# A nanobody against the molybdopterin synthase sulfur carrier subunit

The target is the molybdopterin synthase sulfur carrier subunit from Candidatus Marsarchaeota group 2.

Target sequence: MKVTVRYFARLREMLGKSSDEFELEDSSTIMDLLNLLSTRYPNLKSAVFENDGKTLKKIYQVLVSGQHVSEPNRKLHDGDIVAILPPVAGG

Starting nanobody, numbered sequentially along its chain: QVQLQESGGGLVQAGGSLRLSCAASGNISSINSVGWYRQAPGKEREFVAGILSRNTYYADSVKGRFTISRDNAKNTVYLQMNSLKPEDTAVYYCAANVAGAPGLYWGQGTQVTVSS

In silico complex, binder last:
């Protein structure tokens, strides 16, 4: 399946890009994607995960095709757009 | 802690193939995913390929030519490099995404040299 990841604000600036596409196994979860991203972008790991390397920092939000996701084991589907929203300054 | 040992680098003519190995030891159950990076002289280290379970991801410059794979029985990740070009010349590093660590664990690297 194909999944698009979108990066905003500090994450977009840190990575120097606004989006990526991944081809994933059909049973892949949001956590699988986040772990793969952490291997792809080492600076992302320290920025968005707690020290356990598996738990997102509470200040980050993950949306899948516009819907807020609270379950990291939720499966992804073909054409999903995963947005990683960093903390908003000044808000 | 995790130790990574790369092997399989060397000198090869353009169009040739090499297979790199990354053997993992230590607390291997804590490894979430493994990737390959490379650094050419005078350039920044760049991502090449990554694997998590059966999911694979490749940099655009190597897609279709390189294949990352894993042998769980040997705790080893491979990078099969086909159709090698002189611009693939670099030190190749294995990297592990380990639970509980703030960054990646890196191997010492293996040199790949592709002559024209």
């Amino acid at each position: 399946m194909k999944v698009t990841v979108r990066y905003f604000a500090r994450l977009r600036e840190m990575l120097g890009k606004s989006s990526d596409e991944f081809e994933l196994e059909d049973s892949s979860t949001i956590m699988d994607l986040l772990n793969l991203l952490s291997t792809r972008y080492p600076n992302l790991k320290s920025a968005v995960f707690e020290n356990d390397g598996k738990t997102l920092k509470k200040i980050y939000q993950v949306l899948v095709s516009g819907q807020h996701v609270s379950e990291p084991n939720r499966k992804l589907h073909d054409g999903d757009i995963v947005a990683i929203l960093p903390p908003v300054a000044g808000g | 802690q995790v130790q990574l040992q790369e092997s399989g680098g060397g000198l090869v003519q353009a169009g040739g193939s090499l297979r790199l190995s990354c053997a993992a030891s230590g607390n291997i159950s804590s490894i979430n995913s493994v990737g390959w990076y490379r650094q050419a002289p005078g350039k920044e280290r760049e991502f090449v390929a990554g694997i998590l379970s059966r999911n694979t991801y490749y940099a655009d410059s190597v897609k279709g030519r390189f294949t990352i794979s894993r042998d769980n029985a040997k705790n080893t990740v491979y990078l099969q490099m086909n159709s090698l070009k002189p611009e693939d010349t670099a030190v190749y590093y294995c990297a592990a995404n380990v639970a509980g660590a703030p960054g990646l664990y890196w191997g010492q690297g293996t040199q790949v040299t592709v002559s024209s």

All structures and binding effects described here are computed predictions, with no measurements behind them.

## Leu52Lys/Ala101Tyr

In the starting design, our first incumbent, Leu52 of CDR2 rests against the target's helical residues Asp32, Asn35 and Leu36. Ala101 of CDR3 hydrogen-bonds through its backbone to target Lys45.

Predicted binding is greatly reduced, and the incumbent stays. The mutant cannot be placed reliably on the target. A long, charged lysine may fit poorly beside target Leu36, but the bulky tyrosine could equally be responsible.

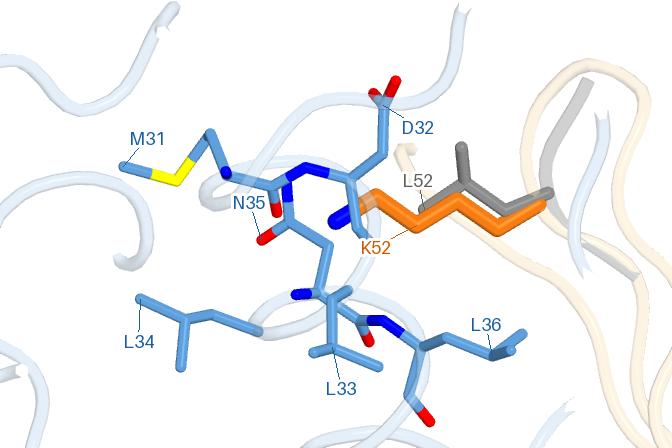
Leu52Lys is overlaid on the incumbent's pose near target Asp32, Asn35 and Leu36, with the old side chain gray, the new one orange and target residues blue. Here and below, any dashes link polar atoms that lie close in one sampled model; some don't hold up in repeat predictions, and the text doesn't count them.

## Tyr57His/Leu104Phe

Tyr57 of CDR2 lies against target Phe22, Leu36 and Arg40, while Leu104 of CDR3 meets target Pro42.

The pair is predicted to be advantageous and becomes the incumbent. His57 keeps the contacts with target Phe22 and Arg40, Phe104 spreads across target Ser38, Thr39, Pro42 and Lys45, and framework Phe47 now reaches target Thr39. The broad phenyl ring probably covers this helical surface better than leucine does, although the two substitutions are not tested separately.

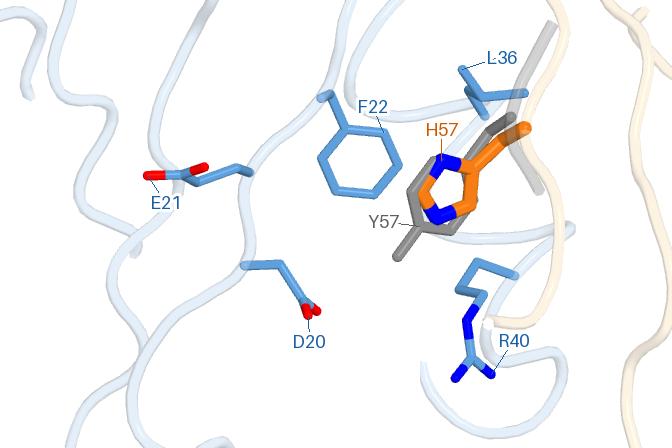
Tyr57His is shown with target Phe22, Leu36 and Arg40.

## Gly35Gln/Ala99Ser

Gly35 of CDR1 only grazes target Thr39, and Ala99 of CDR3 sits at the fringe of target Asp52 and Lys54.

This mutant is predicted to be severely damaging and is dropped. No dependable complex emerges, so there are no new contacts to inspect. One possibility is that glutamine needs room near target Thr39 that glycine, lacking a side chain, leaves free.

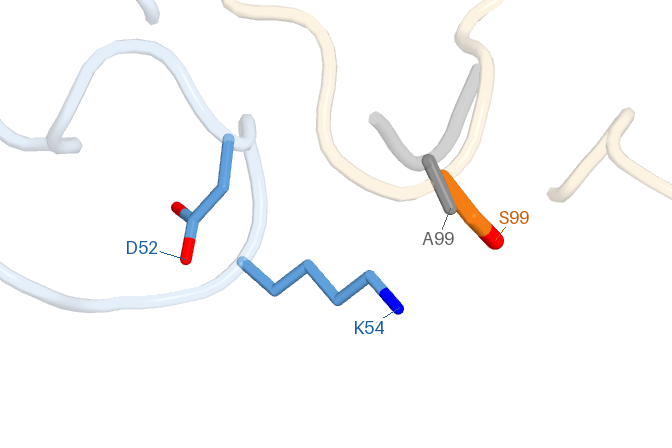
Ala99Ser is overlaid on the incumbent's pose beside target Asp52 and Lys54.

## Ala101Ser

Ala101 of CDR3 engages target Lys45 through a backbone hydrogen bond.

Predicted binding is essentially unchanged, and the incumbent keeps alanine. Serine makes the same bond. Because the interaction uses the main chain, a small change to the side chain can plausibly leave it alone.

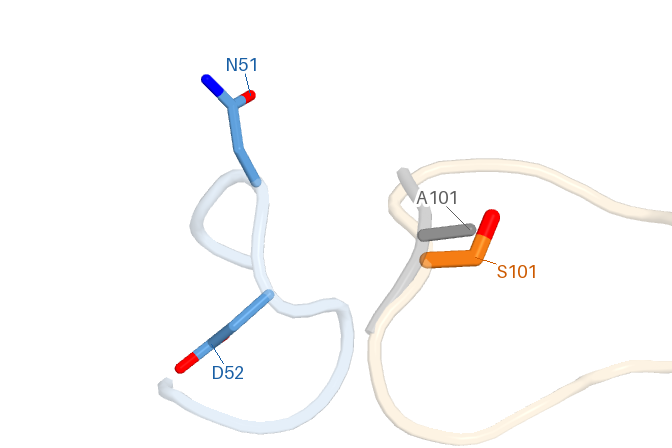
Ala101Ser is shown near target Asn51 and Asp52.

## Ser33Thr/Phe104Met

Ser33 of CDR1 hydrogen-bonds to target Thr39, and Phe104 covers target Ser38, Thr39, Pro42 and Lys45.

Together the substitutions reduce predicted binding, so neither is kept. Thr33 preserves the bond and adds contact with target Asn35, which binder Leu52 loses. Met104 retains only target Thr39 and Pro42. A flexible chain may be a poor replacement for the flat ring, though threonine could also contribute.

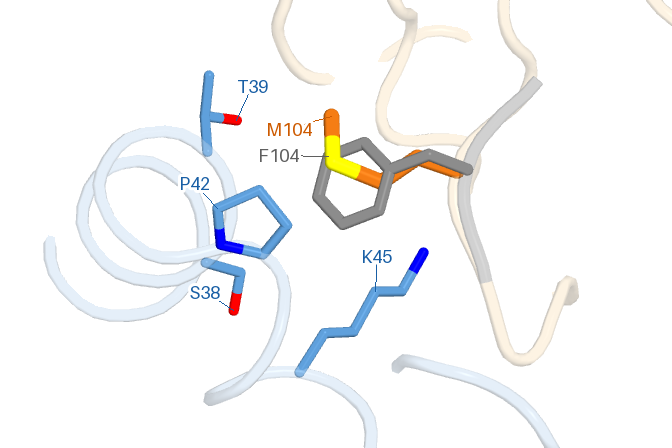
Phe104Met is shown against target Ser38, Thr39, Pro42 and Lys45.

## Gly103Tyr

The backbone of Gly103, in CDR3, forms a hydrogen bond with target Lys45.

Tyrosine is predicted to be tolerated, without displacing the incumbent. The bond disappears, and Tyr103 only brushes the lysine. This suggests that the bond is dispensable and that the position has room for a large side chain.

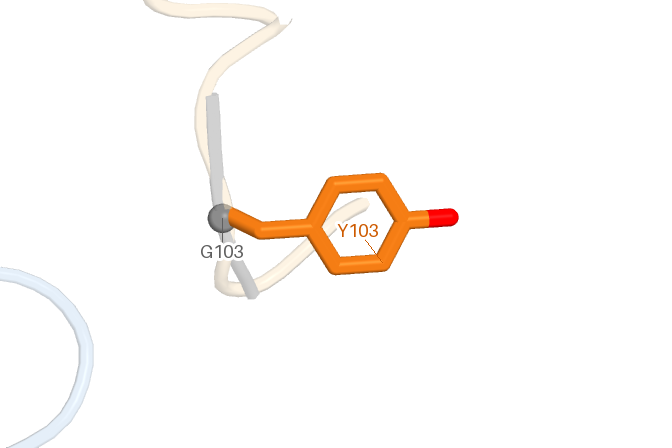
Gly103Tyr is shown with no target residue close enough to be drawn.

## Val34Ile/Phe104Thr

Val34 of CDR1 has marginal contact with target Thr39, whereas Phe104 lies across the target's Ser38-to-Lys45 patch.

Predicted binding is reduced, and the incumbent stands. Ile34 remains marginal, and Thr104 keeps just a glancing contact with target Lys45. Binder Asn97 exchanges its hydrogen bonds to target Lys45 and the Asn35 backbone for a bond to Thr39. Lost ring coverage is the likeliest cause, though an effect of isoleucine cannot be excluded.

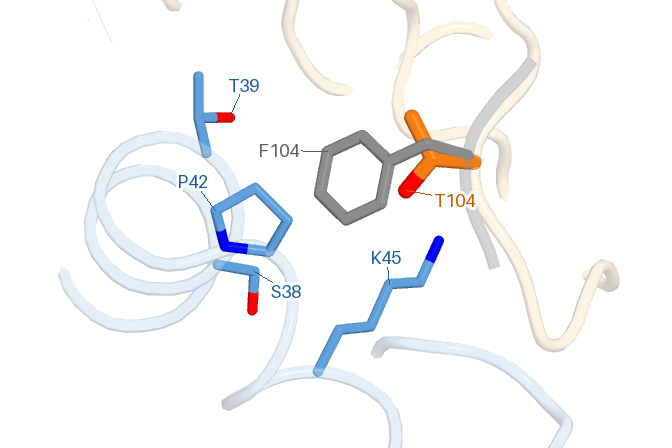
Phe104Thr is shown with target Ser38, Thr39, Pro42 and Lys45.

## Arg54Asn

Arg54 of CDR2 leans on Glu25 in a target loop and forms a salt bridge with it.

The substitution leaves predicted binding about unchanged, so arginine stays. Asn54 still contacts the glutamate but cannot pair charges with it. The salt bridge seems to add little, as often happens where water competes for charged groups.

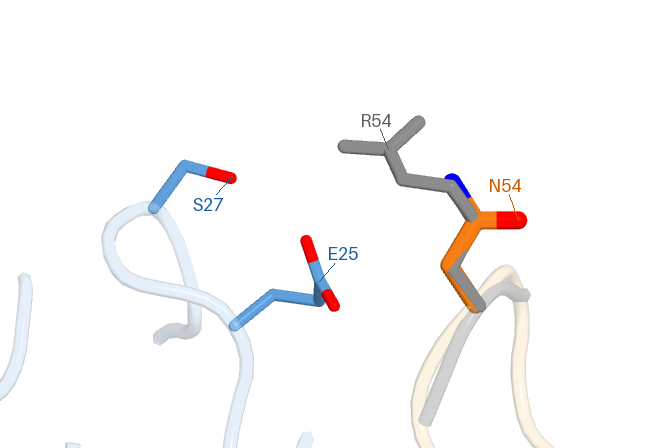
Arg54Asn is shown beside target Glu25 and Ser27.

## Phe104Tyr

This substitution adds a hydroxyl to the CDR3 ring that covers target Ser38, Thr39, Pro42 and Lys45.

It is predicted to be damaging and is set aside. Tyr104 hydrogen-bonds to the backbone of target Ser38 and keeps Pro42 and Lys45, but no longer sits closely against Thr39. Binder Asn97 loses its bond to the target Asn35 backbone, and binder Pro102 loses contact with target Asn51. Accommodating the hydroxyl may shift CDR3 at a cost the new bond does not repay.

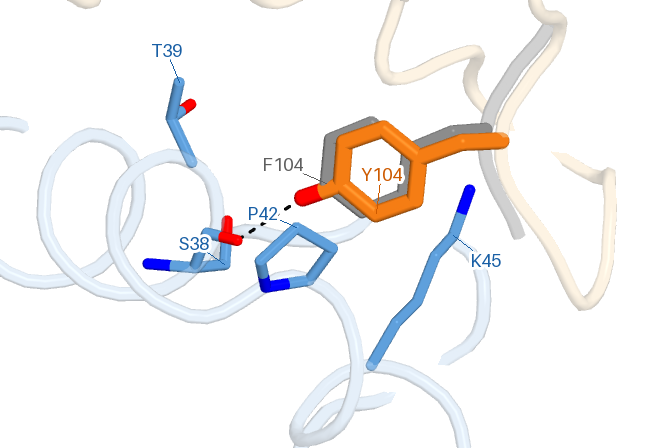
Phe104Tyr is shown among target Ser38, Thr39, Pro42 and Lys45.

## Phe104Asn

Here a small amide replaces the same ring, which spans target Ser38, Thr39, Pro42 and Lys45.

Predicted binding is reduced, and phenylalanine remains. Asn104 only skims target Ser38, Pro42 and Lys45. Taken with the tyrosine result, this single substitution suggests that the patch prefers a side chain that is both broad and nonpolar.

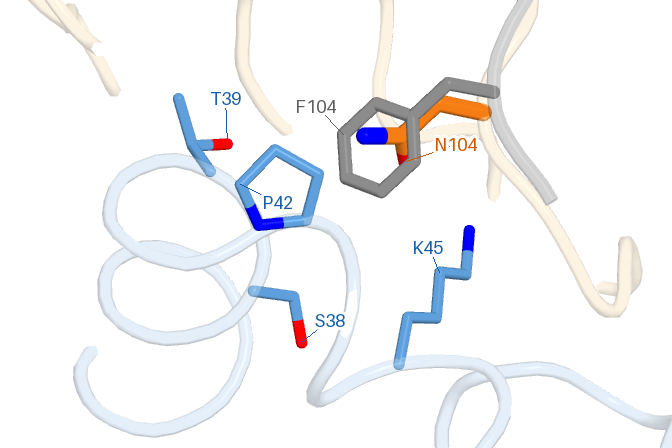
Phe104Asn is shown facing target Ser38, Thr39, Pro42 and Lys45.

## Leu52Arg/Arg54Tyr

Both substitutions fall in CDR2, where Leu52 contacts target Asp32, Asn35 and Leu36, and Arg54 pairs with target Glu25.

The predicted damage is large, and the mutant is discarded. Its position on the target is too uncertain to assign contacts. Lysine and arginine at binder position 52 have now both accompanied this result, hinting that long cations fit poorly despite the nearby target Asp32. Neither is tested alone, however.

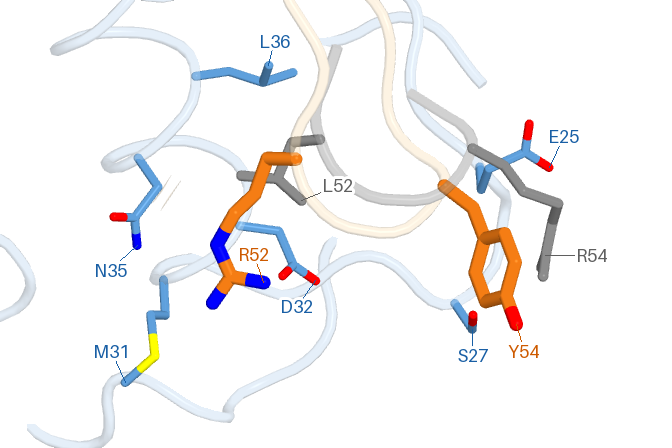
Leu52Arg/Arg54Tyr is shown with target Glu25, Asp32, Asn35 and Leu36.

## Val34Ala/Asn97Gly

Val34 of CDR1 scarcely reaches target Thr39. Asn97 of CDR3 lies against target Lys45, hydrogen-bonding to it and to the backbone of target Asn35.

Predicted binding is sharply reduced, leaving the incumbent in place. No trustworthy binding mode is found. Glycine removes a bonding side chain and may loosen CDR3, while alanine might weaken the nanobody's own packing, so either could matter.

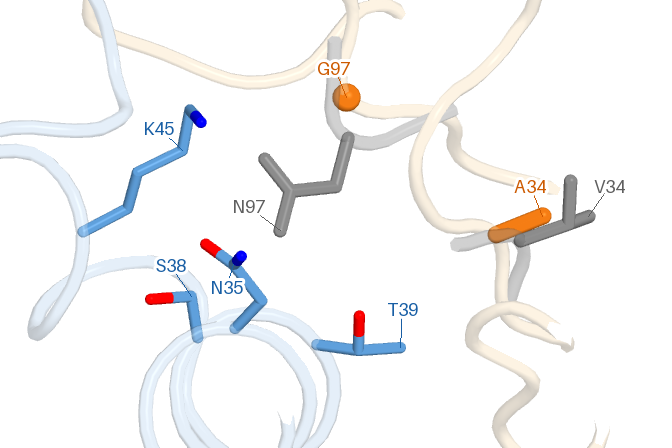
Val34Ala/Asn97Gly is shown with target Asn35, Ser38, Thr39 and Lys45.

## Ser33Ala/Ala99Ser

Ser33 of CDR1 bonds to target Thr39, and Ala99 of CDR3 lightly contacts target Asp52 and Lys54.

The pair is predicted to be tolerated but is not carried forward. Ala33 rests on target Thr39 without the hydrogen bond, and Ser99 stays peripheral. Binder Asn97 gains bonds to target Ser38 and Thr39, perhaps compensating, while Phe104 loses target Ser38. Tolerance of Ser99 here points toward Gly35Gln as the problem in the earlier pair.

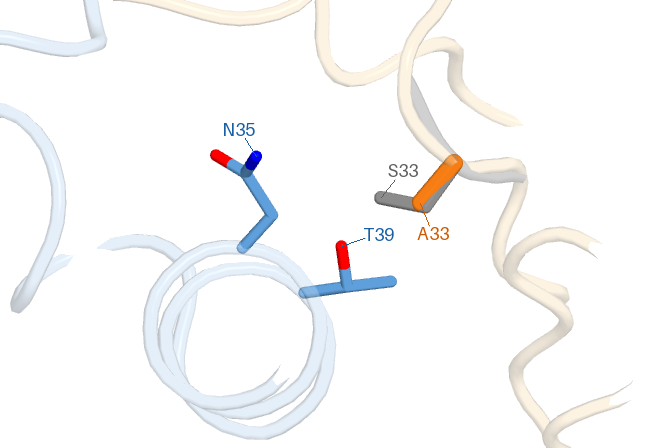
Ser33Ala is shown next to target Asn35 and Thr39.

## Gly103Asp

An acidic residue replaces the CDR3 glycine whose backbone bonds to target Lys45.

Predicted binding is improved, making this the incumbent. Asp103 gives up that bond and only lightly contacts target Lys45 and Ser46. In CDR1, Asn32 trades its packing against target Asn35 for a bond from its own backbone, bonds to the target Asp52 backbone and meets target Lys54. Binder Leu52 loses target Asp32, and His57 loses target Arg40.

Asp103's direct contacts do not explain the gain. Longer-range attraction to target Lys45, or a resettling of the interface, might.

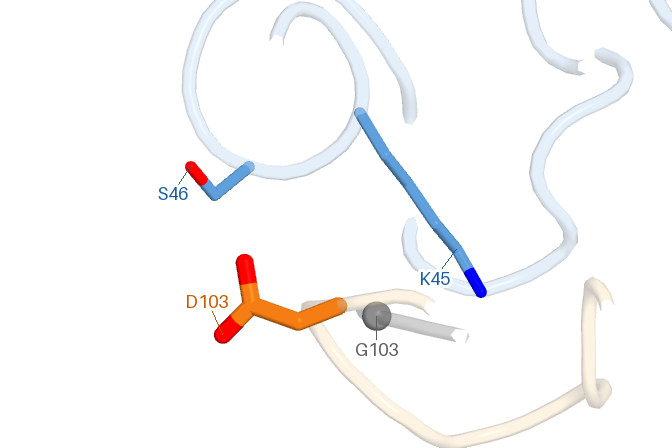
Gly103Asp is shown near target Lys45 and Ser46.

## Gly35Ser/Ala101Thr

Gly35 of CDR1 lies just within reach of target Thr39, and the backbone of Ala101 in CDR3 bonds to target Lys45.

This combination is predicted to be strongly damaging and is rejected. Both new residues keep those contacts. Elsewhere, binder Asn32 and Asn97 lose hydrogen bonds to target Asn35 and Phe47 leaves target Thr39, although framework Tyr37 gains a bond to the target Arg40 backbone. Crowding at binder position 35 would also fit the glutamine result, but a branched threonine could instead strain CDR3.

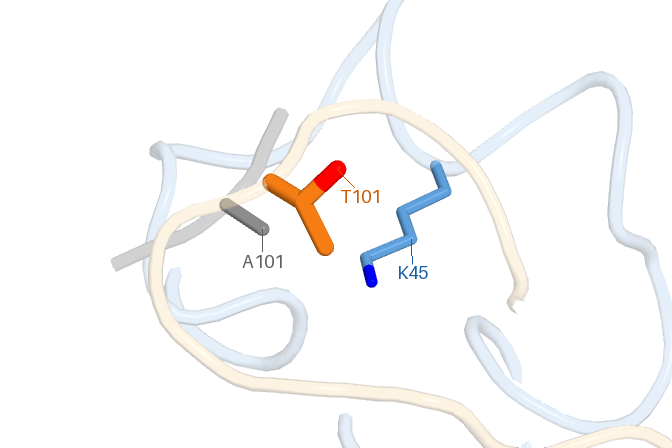
Ala101Thr is shown with target Lys45.

## Leu52Ser/Ala99Ser

Leu52 of CDR2 now rests on target Asn35 and Leu36, while Ala99 of CDR3 grazes target Asn51 and Asp52.

The pair improves predicted binding, and both substitutions enter the incumbent. Ser52 has only faint contact with leucine's former partners, and Ser99 remains peripheral. Binder Asn55 now reaches target Leu36, and His57 regains target Arg40. A smaller residue at position 52 may let CDR2 settle closer, consistent with the lysine and arginine results, though Ser99 may share the credit.

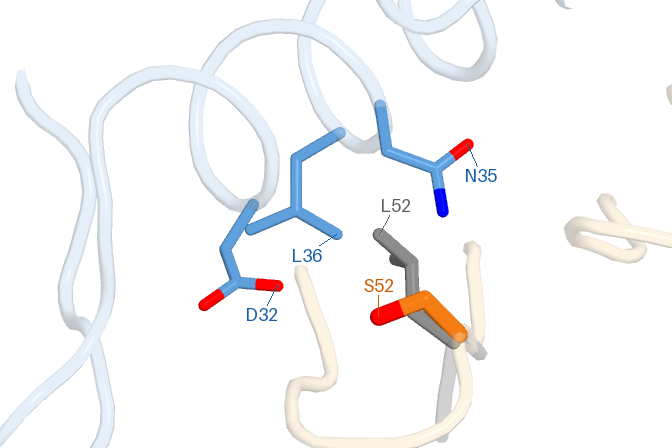
Leu52Ser is shown beside target Asp32, Asn35 and Leu36.

## Ser33Lys

Ser33 of CDR1 sits against target Thr39 and hydrogen-bonds to it.

With lysine, predicted binding is greatly reduced, so serine stays. Lys33 contacts target Asn35, Ser38 and Thr39, and bonds to Asn35 and the Gly53 backbone. Binder Arg54 and Asn97 also gain contacts, but Asn32 loses its hold on target Asn35, Asp52 and Lys54. The long side chain probably displaces its neighbor, and it brings positive charge toward the target's lysines. New contacts can cost more than they supply.

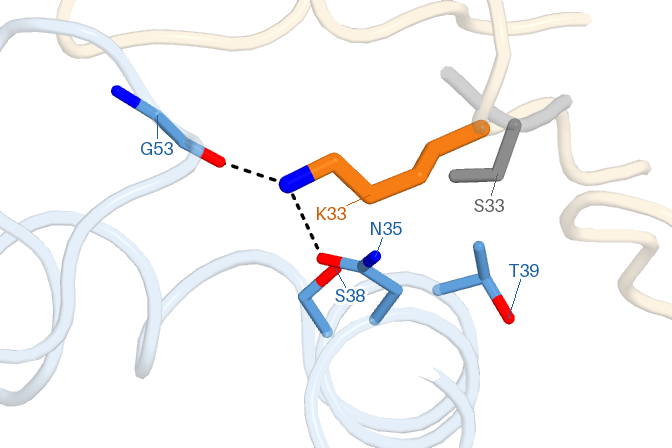
Ser33Lys is shown among target Asn35, Ser38, Thr39 and Gly53.

## Asn32Arg/Phe104Tyr

Asn32 of CDR1 bonds with target Asn35 and the Asp52 backbone and lies against Lys54. Phe104 still covers target Ser38, Thr39, Pro42 and Lys45.

The mutant is predicted to be highly damaging, and the incumbent holds. Arg32 puts positive charge close to target Lys54. Tyr104 bonds to target Ser38 and the Thr39 backbone, while binder Asn97 switches a bond from target Asn35 to Ser38 and Pro102 loses its backbone bond with target Ser46. Repulsion plausibly adds to the penalty seen earlier for tyrosine alone.

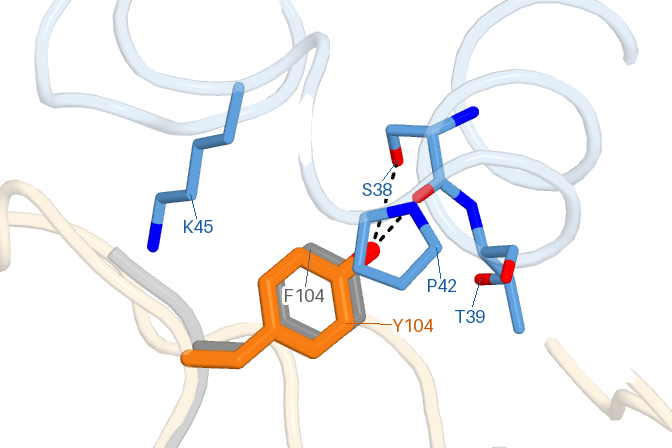
Phe104Tyr is shown with target Ser38, Thr39, Pro42 and Lys45.

## Leu52Ser/Tyr57His/Ala99Ser/Gly103Asp/Leu104Phe

The best design overall carries these five substitutions. Its predicted binding is greatly improved over the start, and its interface is modelled with confidence.

Final nanobody: QVQLQESGGGLVQAGGSLRLSCAASGNISSINSVGWYRQAPGKEREFVAGISSRNTHYADSVKGRFTISRDNAKNTVYLQMNSLKPEDTAVYYCAANVSGAPDFYWGQGTQVTVSS

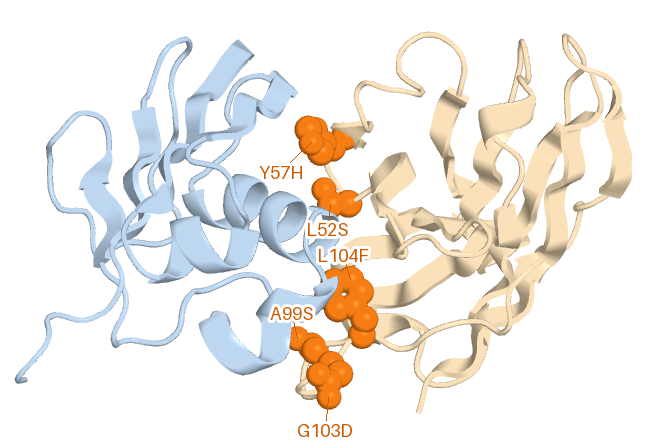
The whole final complex is shown with the target pale blue, the binder pale orange and the side chains that differ from the start as orange spheres.

## What this target wants from a binder

The predictions favor a binder that covers the target's helical surface from Asn35 to Lys45. The clearest preference is phenylalanine at binder position 104: tyrosine and asparagine each reduce predicted binding, as do pairs containing methionine or threonine. Framework Tyr37, Phe47 and Trp106, never varied, add contacts around target Thr39, Arg40 and Pro42.

In CDR3, Asn97 and the backbones of Val98 and Ala101 hydrogen-bond to target Lys45, and aspartate is favored at nearby position 103. In CDR1, the predictions favor Asn32, a small residue at 33 and glycine at 35. In CDR2, they favor serine at 52 and histidine at 57, the latter against target Phe22, Leu36 and Arg40, while Asn55 bonds to target Ser28 and the Glu25 backbone. The preferences at binder positions 32, 35, 52, 57 and 97 rest on paired substitutions and are less certain. Position 54 accepts asparagine, and 99 and 101 accept serine.

The predictions disfavor lysine at binder position 33 and, more tentatively, long cations at 32 or 52, added bulk at 35 and removal of the Asn97 side chain. They reward substitutions that suit the surrounding interface, and an extra hydrogen bond is of little use if neighboring contacts pay for it.